Interviewer: The target is a bacterial ABM domain-containing protein: MITVIWDTWLKPGAEQEGLRLTRQVWSDMRSFEGYVSHQIFIDKDAPGHIIALAHWRSRADADAVREKYKDSDTVRRLTPLLARPRERWVTCEDQAT

The starting design is a 63-residue minibinder: VRPGETREERRRRKIAILVALSQVDARLVIEYRALKAAGGSEEDLEFLRERRRFVRQEMADVF

A model of the two together, with the target as the first chain:
């Protein structure tokens, strides 16, 4: 299992629509192969700052979905609402004792 | 708050904690789905739902 982190910063005034579209993105992810779950967090100090955590069975599954979904209508509508390009990084669970 | 920690360092630390907790929750999701598919009792399913509620509350307290 791997965890993908998406760091989203929305333009002032776009917070409601940006959050709606972000929720739509992660609702759509449920139908893709390897999907486990997701969580969305809104930064208490910056309402236009959204952290999305997504869990996938493998990195290959997560990377394949990114390539398939990048040209979706939802991403197209979300893109102009972004104050900056979204950041993405991939983590795996630490094998701590 | 840790001494000498910048605002960005604090934010990265909170995100790391959220990631760790979210991985615990995701394992509970996998366990819940497997138990439900195997015909697990409502008592056992509710136990997993209770564990998920606890973990999700911990995440809400972080960020």

Where do they meet?

Designer: The binder's two helices lie against the target's strands and neighboring loops. The target offers nonpolar I5, W9, F41, I51 and W89, polar T3 and H55, and acidic D7, D43 and D45. Every structure and binding effect here is computed, not measured.

Interviewer: In helix 1, binder A26 touches target M1 and H55. What's A26->L likely to do to binding?

Designer: Likely enhance it, so this becomes the parent sequence. Leucine has the same partners and probably fills the space beside them better. The binder also shifts, its R11 trading a salt bridge with target D43 for bridges with D7 and E87, so the benefit may not be purely local.

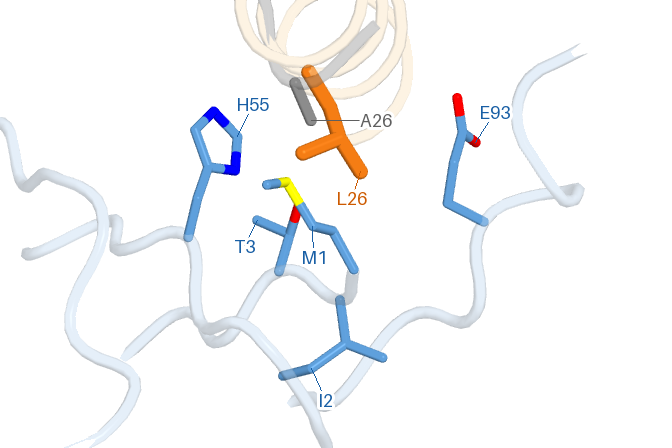
A26->L near target M1 and H55, with the old binder laid onto the new pose, the old side chain gray, the new one orange and target residues blue. These views use one predicted model apiece and draw its polar contacts as dashes; a bond that most other predictions lack is treated as absent in the text.

Interviewer: Binder R33 rests against target M1 and V36. Would R33->I be worth keeping?

Designer: Not especially; predicted binding barely changes, and the parent sequence stays. Isoleucine retains only target M1, suggesting that the V36 contact contributes little here.

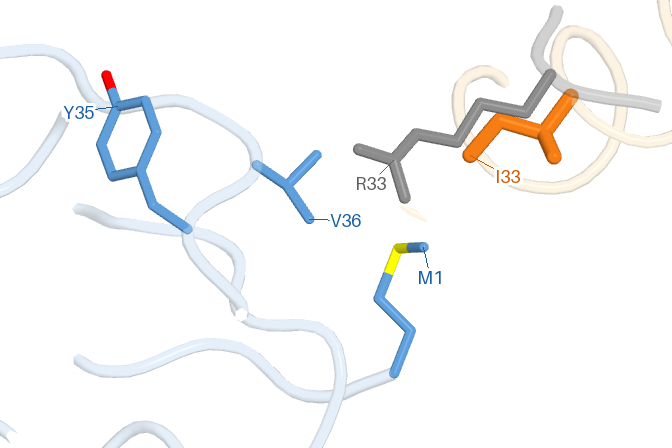
R33->I beside target M1, Y35 and V36.

Interviewer: Binder R11 pairs with target D7 and E87, binder I15 touches target I51 and W89, and binder Q23 hydrogen-bonds to target T3 and T91. Would R11->M, I15->A and Q23->N together mature affinity?

Designer: No, predicted affinity erodes sharply, and no reliable binding arrangement emerges. Removing a charge while shortening two contacting side chains may leave helix 1 too little grip.

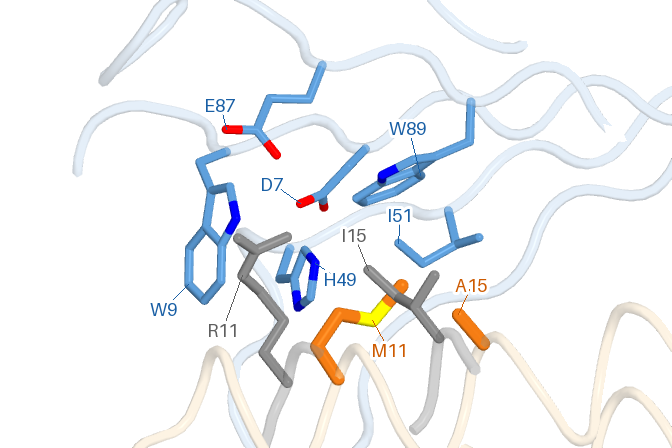
R11->M and I15->A near target D7, W9, I51 and W89.

Interviewer: The binder's terminal F63 contacts target F41, D43 and I51, and its backbone bonds to target K44. What's F63->I likely to do?

Designer: Likely nothing much, so F63 stays. Isoleucine keeps those partners, which suggests the aromatic ring is dispensable.

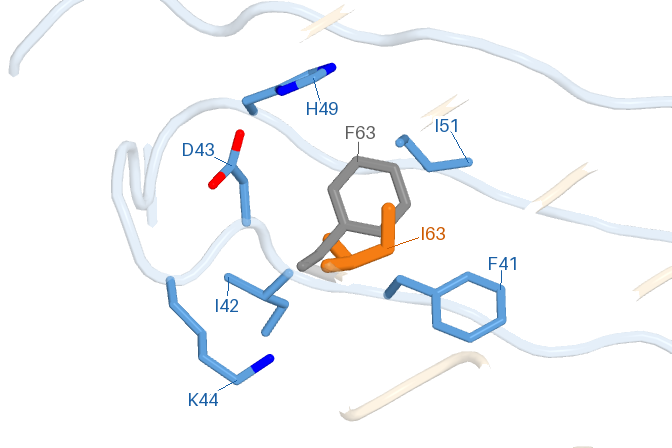
F63->I among target F41, D43, K44 and I51.

Interviewer: Binder L26 and V29 both touch target M1, and R52 in binder helix 2 hydrogen-bonds to target S37. Would L26->Q, V29->H and R52->L be worth adopting?

Designer: No, predicted binding declines steeply. Binder Q26 still meets target M1 and H55, but H29 and L52 find no lasting partner. Polar replacements may suit the methionine's surroundings poorly, though the lost hydrogen bond could also matter.

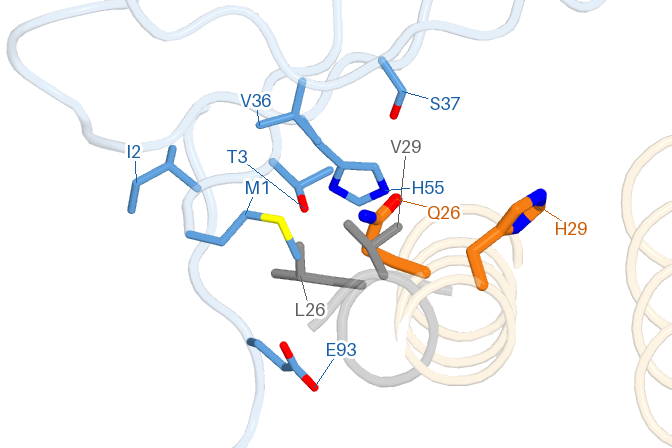
L26->Q and V29->H near target M1, V36, S37 and H55.

Interviewer: Binder R11 has its salt bridges, Q23 its hydrogen bonds, and M59 a contact with target F41. Would R11->H, Q23->K and M59->I count as affinity-maturing?

Designer: No, computed affinity falls a long way. Binder I59 keeps target F41, but H11 makes only a hydrogen bond to target D7, and K23 just grazes target C92. Weakened polar contacts along helix 1 are a plausible cause.

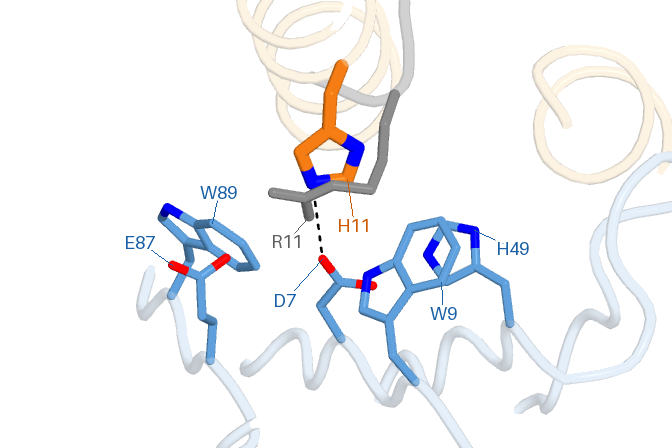
R11->H near target D7, W9 and E87.

Interviewer: Binder E8 has no stable contact, Q23 bonds to target T3 and T91, and binder D25 to target H55. What are E8->Y, Q23->R and D25->E likely to do to binding?

Designer: Likely diminish it. Binder Y8 stays unengaged, E25 keeps its histidine bond, and R23 reaches target C92 and D94 instead of the threonines. The longer side chains may fit less neatly, but their effects can't be separated.

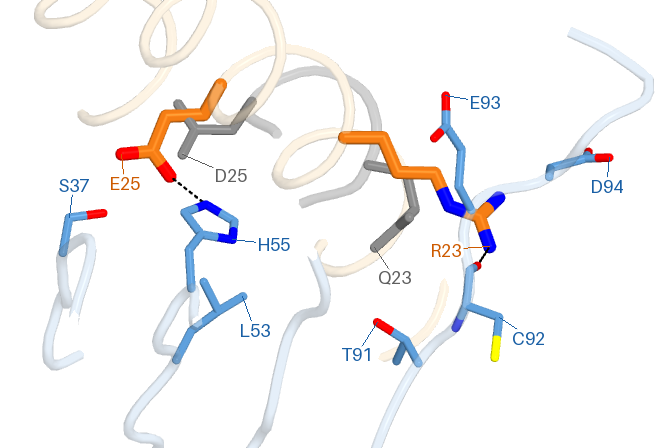
Q23->R and D25->E near target H55, T91, C92 and D94.

Interviewer: Binder V29 leans on target M1. Would V29->Q alone be worth keeping?

Designer: No, modelled binding drops heavily. Glutamine hydrogen-bonds to target S37, while binder R52 loses that partner and binder R33 loses target M1 and V36. This position seems to prefer an aliphatic side chain: a new hydrogen bond need not repay the cost of taking polar groups out of water.

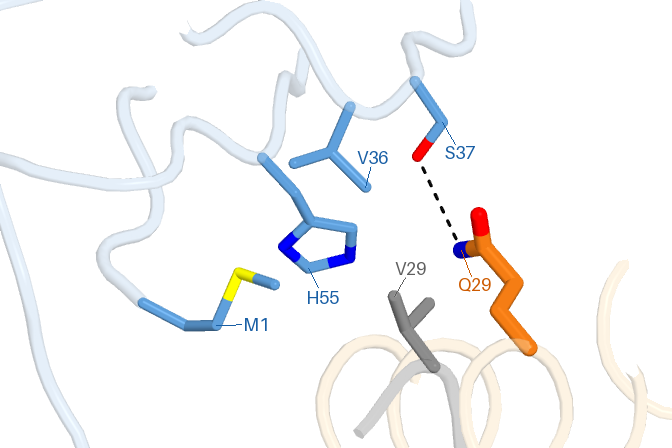
V29->Q beside target M1, V36 and S37.

Interviewer: Besides its salt bridges, binder R11 touches target W9 and H49 and lies near target R84. Binder S22 contacts target L53, and binder D61 grazes target K44. Would R11->I, S22->G and D61->K mature affinity?

Designer: Yes, predicted affinity rises, and this candidate becomes the parent sequence. Binder I11 retains target W9 and H49, binder G22 lightly brushes the strands, and K61 has no lasting partner. Nonpolar packing without repulsion from target R84 may outweigh the lost salt bridges, although no single substitution can take the credit.

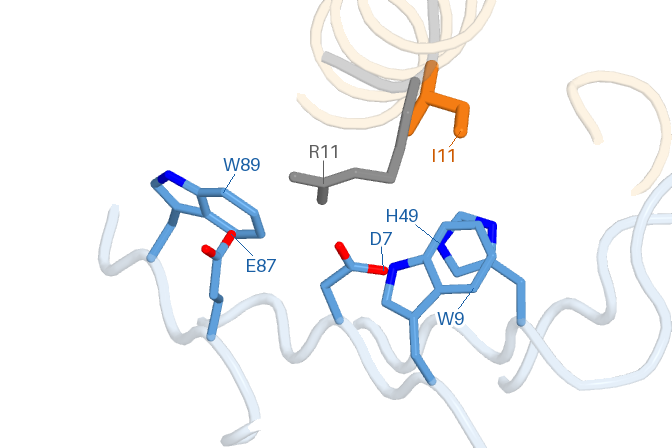
R11->I near target D7, W9, H49 and E87.

Interviewer: Binder D25 still hydrogen-bonds to target H55. What's D25->Y likely to do to binding?

Designer: Likely diminish it greatly. Tyrosine only skims target S37 and H55, and binder R52 loses its bond to that serine. The ring is probably too bulky to settle into this polar spot.

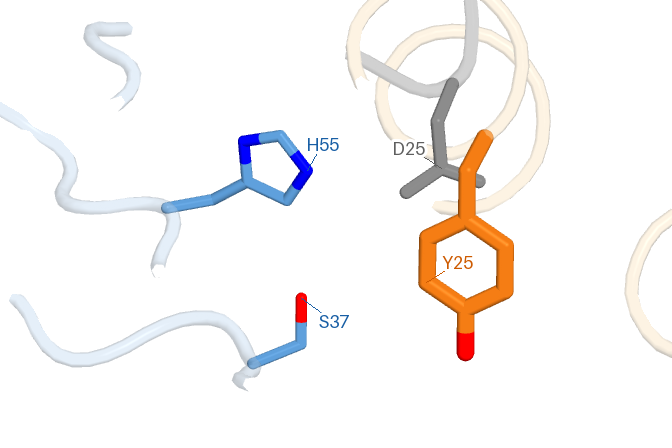
D25->Y beside target S37 and H55.

Interviewer: Binder loop residues R2 and T6 make no regular contact, unlike D25 with its histidine bond. Would R2->L, T6->S and D25->Y together be worth adopting?

Designer: No, predicted binding again declines steeply. The loop positions remain unengaged, and binder Y25 merely grazes target S37 and Q39. Given its effect alone, tyrosine is the likely cause.

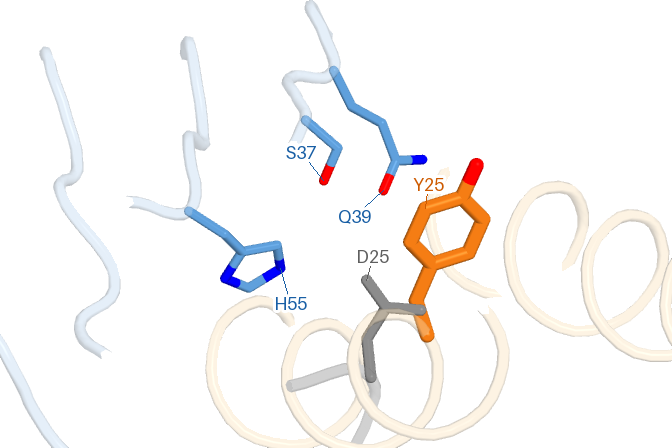
D25->Y near target S37, Q39 and H55.

Interviewer: Binder I15 touches target W89, binder L21 has no stable partner, and V29 touches target M1. Would I15->K, L21->M and V29->L be affinity-maturing?

Designer: Yes, affinity is predicted to improve, and all three enter the parent sequence. Binder K15 lies along target I5 and W89 and forms a salt bridge with D7. Binder M21 stays unengaged, while L29 brushes target V36 and S37.

Lysine plausibly suits this spot because its hydrocarbon stem covers nonpolar surface while its charged tip reaches the acid, but its effect isn't isolated. Binder G22, Q23 and R33 also gain hydrogen bonds, while D25 and R52 lose theirs, so those two bonds appear dispensable.

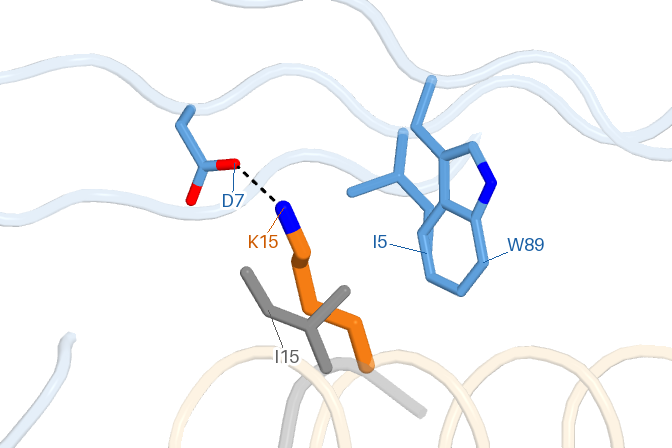
I15->K among target I5, D7 and W89.

Interviewer: Binder R12 grazes target W89, binder V19 sits against target I5 and T91, and binder L29 has those light contacts. What are R12->E, V19->F and L29->Y likely to do to binding?

Designer: Likely weaken it. Binder E12 disengages, F19 meets target T3, I5 and W89, and binder Y29 meets target M1 and V36. Binder K15 loses target I5, so phenylalanine may be crowding its neighbor one helical turn away.

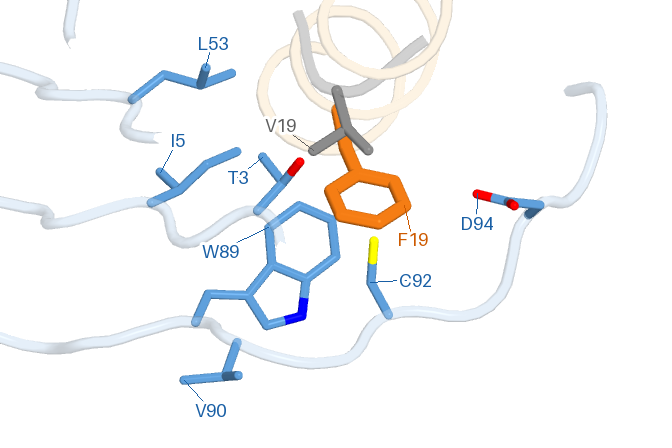
V19->F near target T3, I5, L53 and W89.

Interviewer: Binder Q23 hydrogen-bonds to target T3. Would Q23->Y be worth keeping?

Designer: Not especially; expected binding hardly moves, so Q23 stays. Tyrosine bonds to target T3 and T91 and lies against C92 and E93. Elsewhere, salt bridges are both gained and lost. The contacts don't explain why this richer interface brings no benefit.

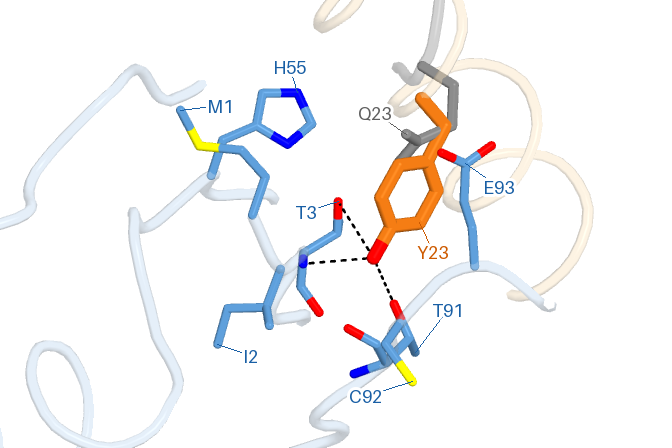
Q23->Y among target T3, T91, C92 and E93.

Interviewer: Binder I11 contacts target W9 and H49, binder L18 meets target F41, and binder L26 touches target M1 and H55. Would I11->T, L18->V and L26->K mature affinity?

Designer: No, computed affinity erodes severely, and the binder can't be placed with any certainty. Shrinking three nonpolar contacts or making them polar probably undermines packing along helix 1.

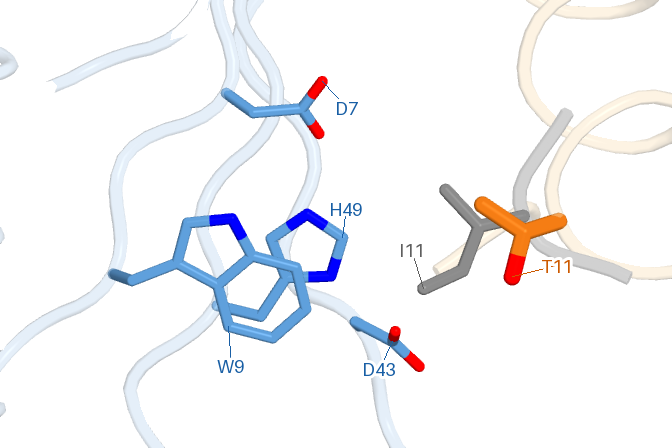
I11->T near target D7, W9 and H49, with the candidate laid onto the earlier design's pose.

Interviewer: Binder K15 pairs with target D7, binder V19 touches target I5 and T91, and binder G22's backbone bonds to target H55. What are K15->I, V19->L and G22->H likely to do to binding?

Designer: Likely diminish it greatly, and no dependable complex emerges. Isoleucine can't form the salt bridge, and larger side chains at binder positions 19 and 22 may hold the helix off the strands, though there are no contacts to confirm that.

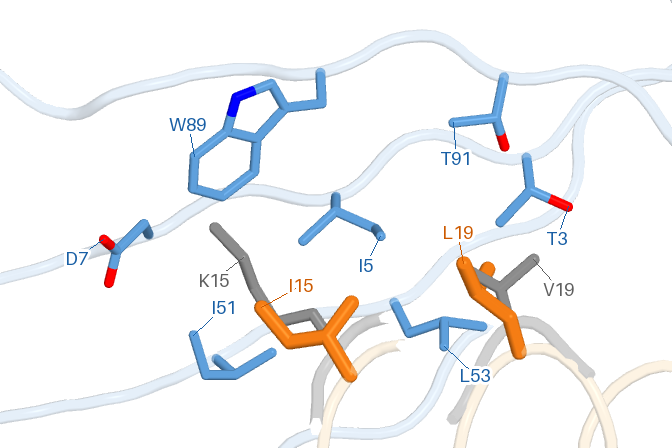
V19->L and K15->I near target I5, D7, W89 and T91.

Interviewer: Which design comes out best overall?

Designer: The one carrying R11->I, I15->K, L21->M, S22->G, A26->L, V29->L and D61->K. It is predicted to bind far better than the starting design, with a confidently modelled interface.

Its sequence is: VRPGETREERIRRKKAILVAMGQVDLRLLIEYRALKAAGGSEEDLEFLRERRRFVRQEMAKVF

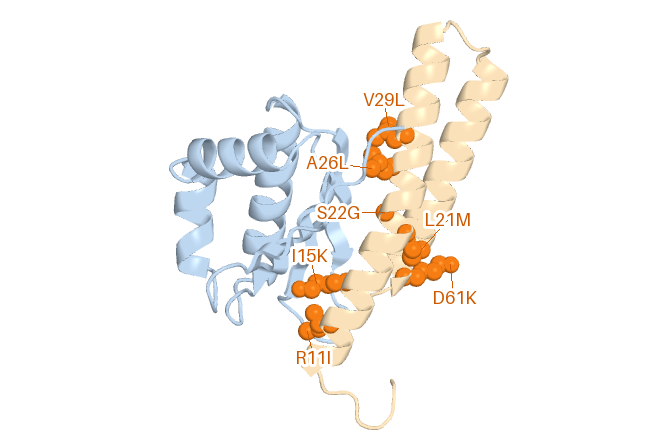
The final complex, with the target pale blue, the binder pale orange and side chains that differ from the start as orange spheres.

Interviewer: What does this target want from a binder?

Designer: The predictions favor nonpolar side chains along helix 1: binder I11 against target W9 and H49, binder L18 against target F41, binder V19 against target I5, and binder L26 against target M1 and H55. Of these, only L26 has its benefit shown by a single substitution. Combined substitutions point to lysine at binder position 15, reaching target D7, and a very small residue at binder position 22.

Binder M59 and F63 add nonpolar contacts, with isoleucine serving about equally at 63. Binder R10 supplies a salt bridge to target D45, while binder Q23, R33 and R56 contribute hydrogen bonds. Tyrosine at 23 or isoleucine at 33 makes little difference where tried.

The predictions disfavor tyrosine at binder position 25 and glutamine at 29, where aspartate and an aliphatic residue, respectively, fare better. Less directly, they argue against polar residues at 26 and extra bulk at 19 and 22. They appear to reward side chains that fit their surroundings more than extra contacts alone.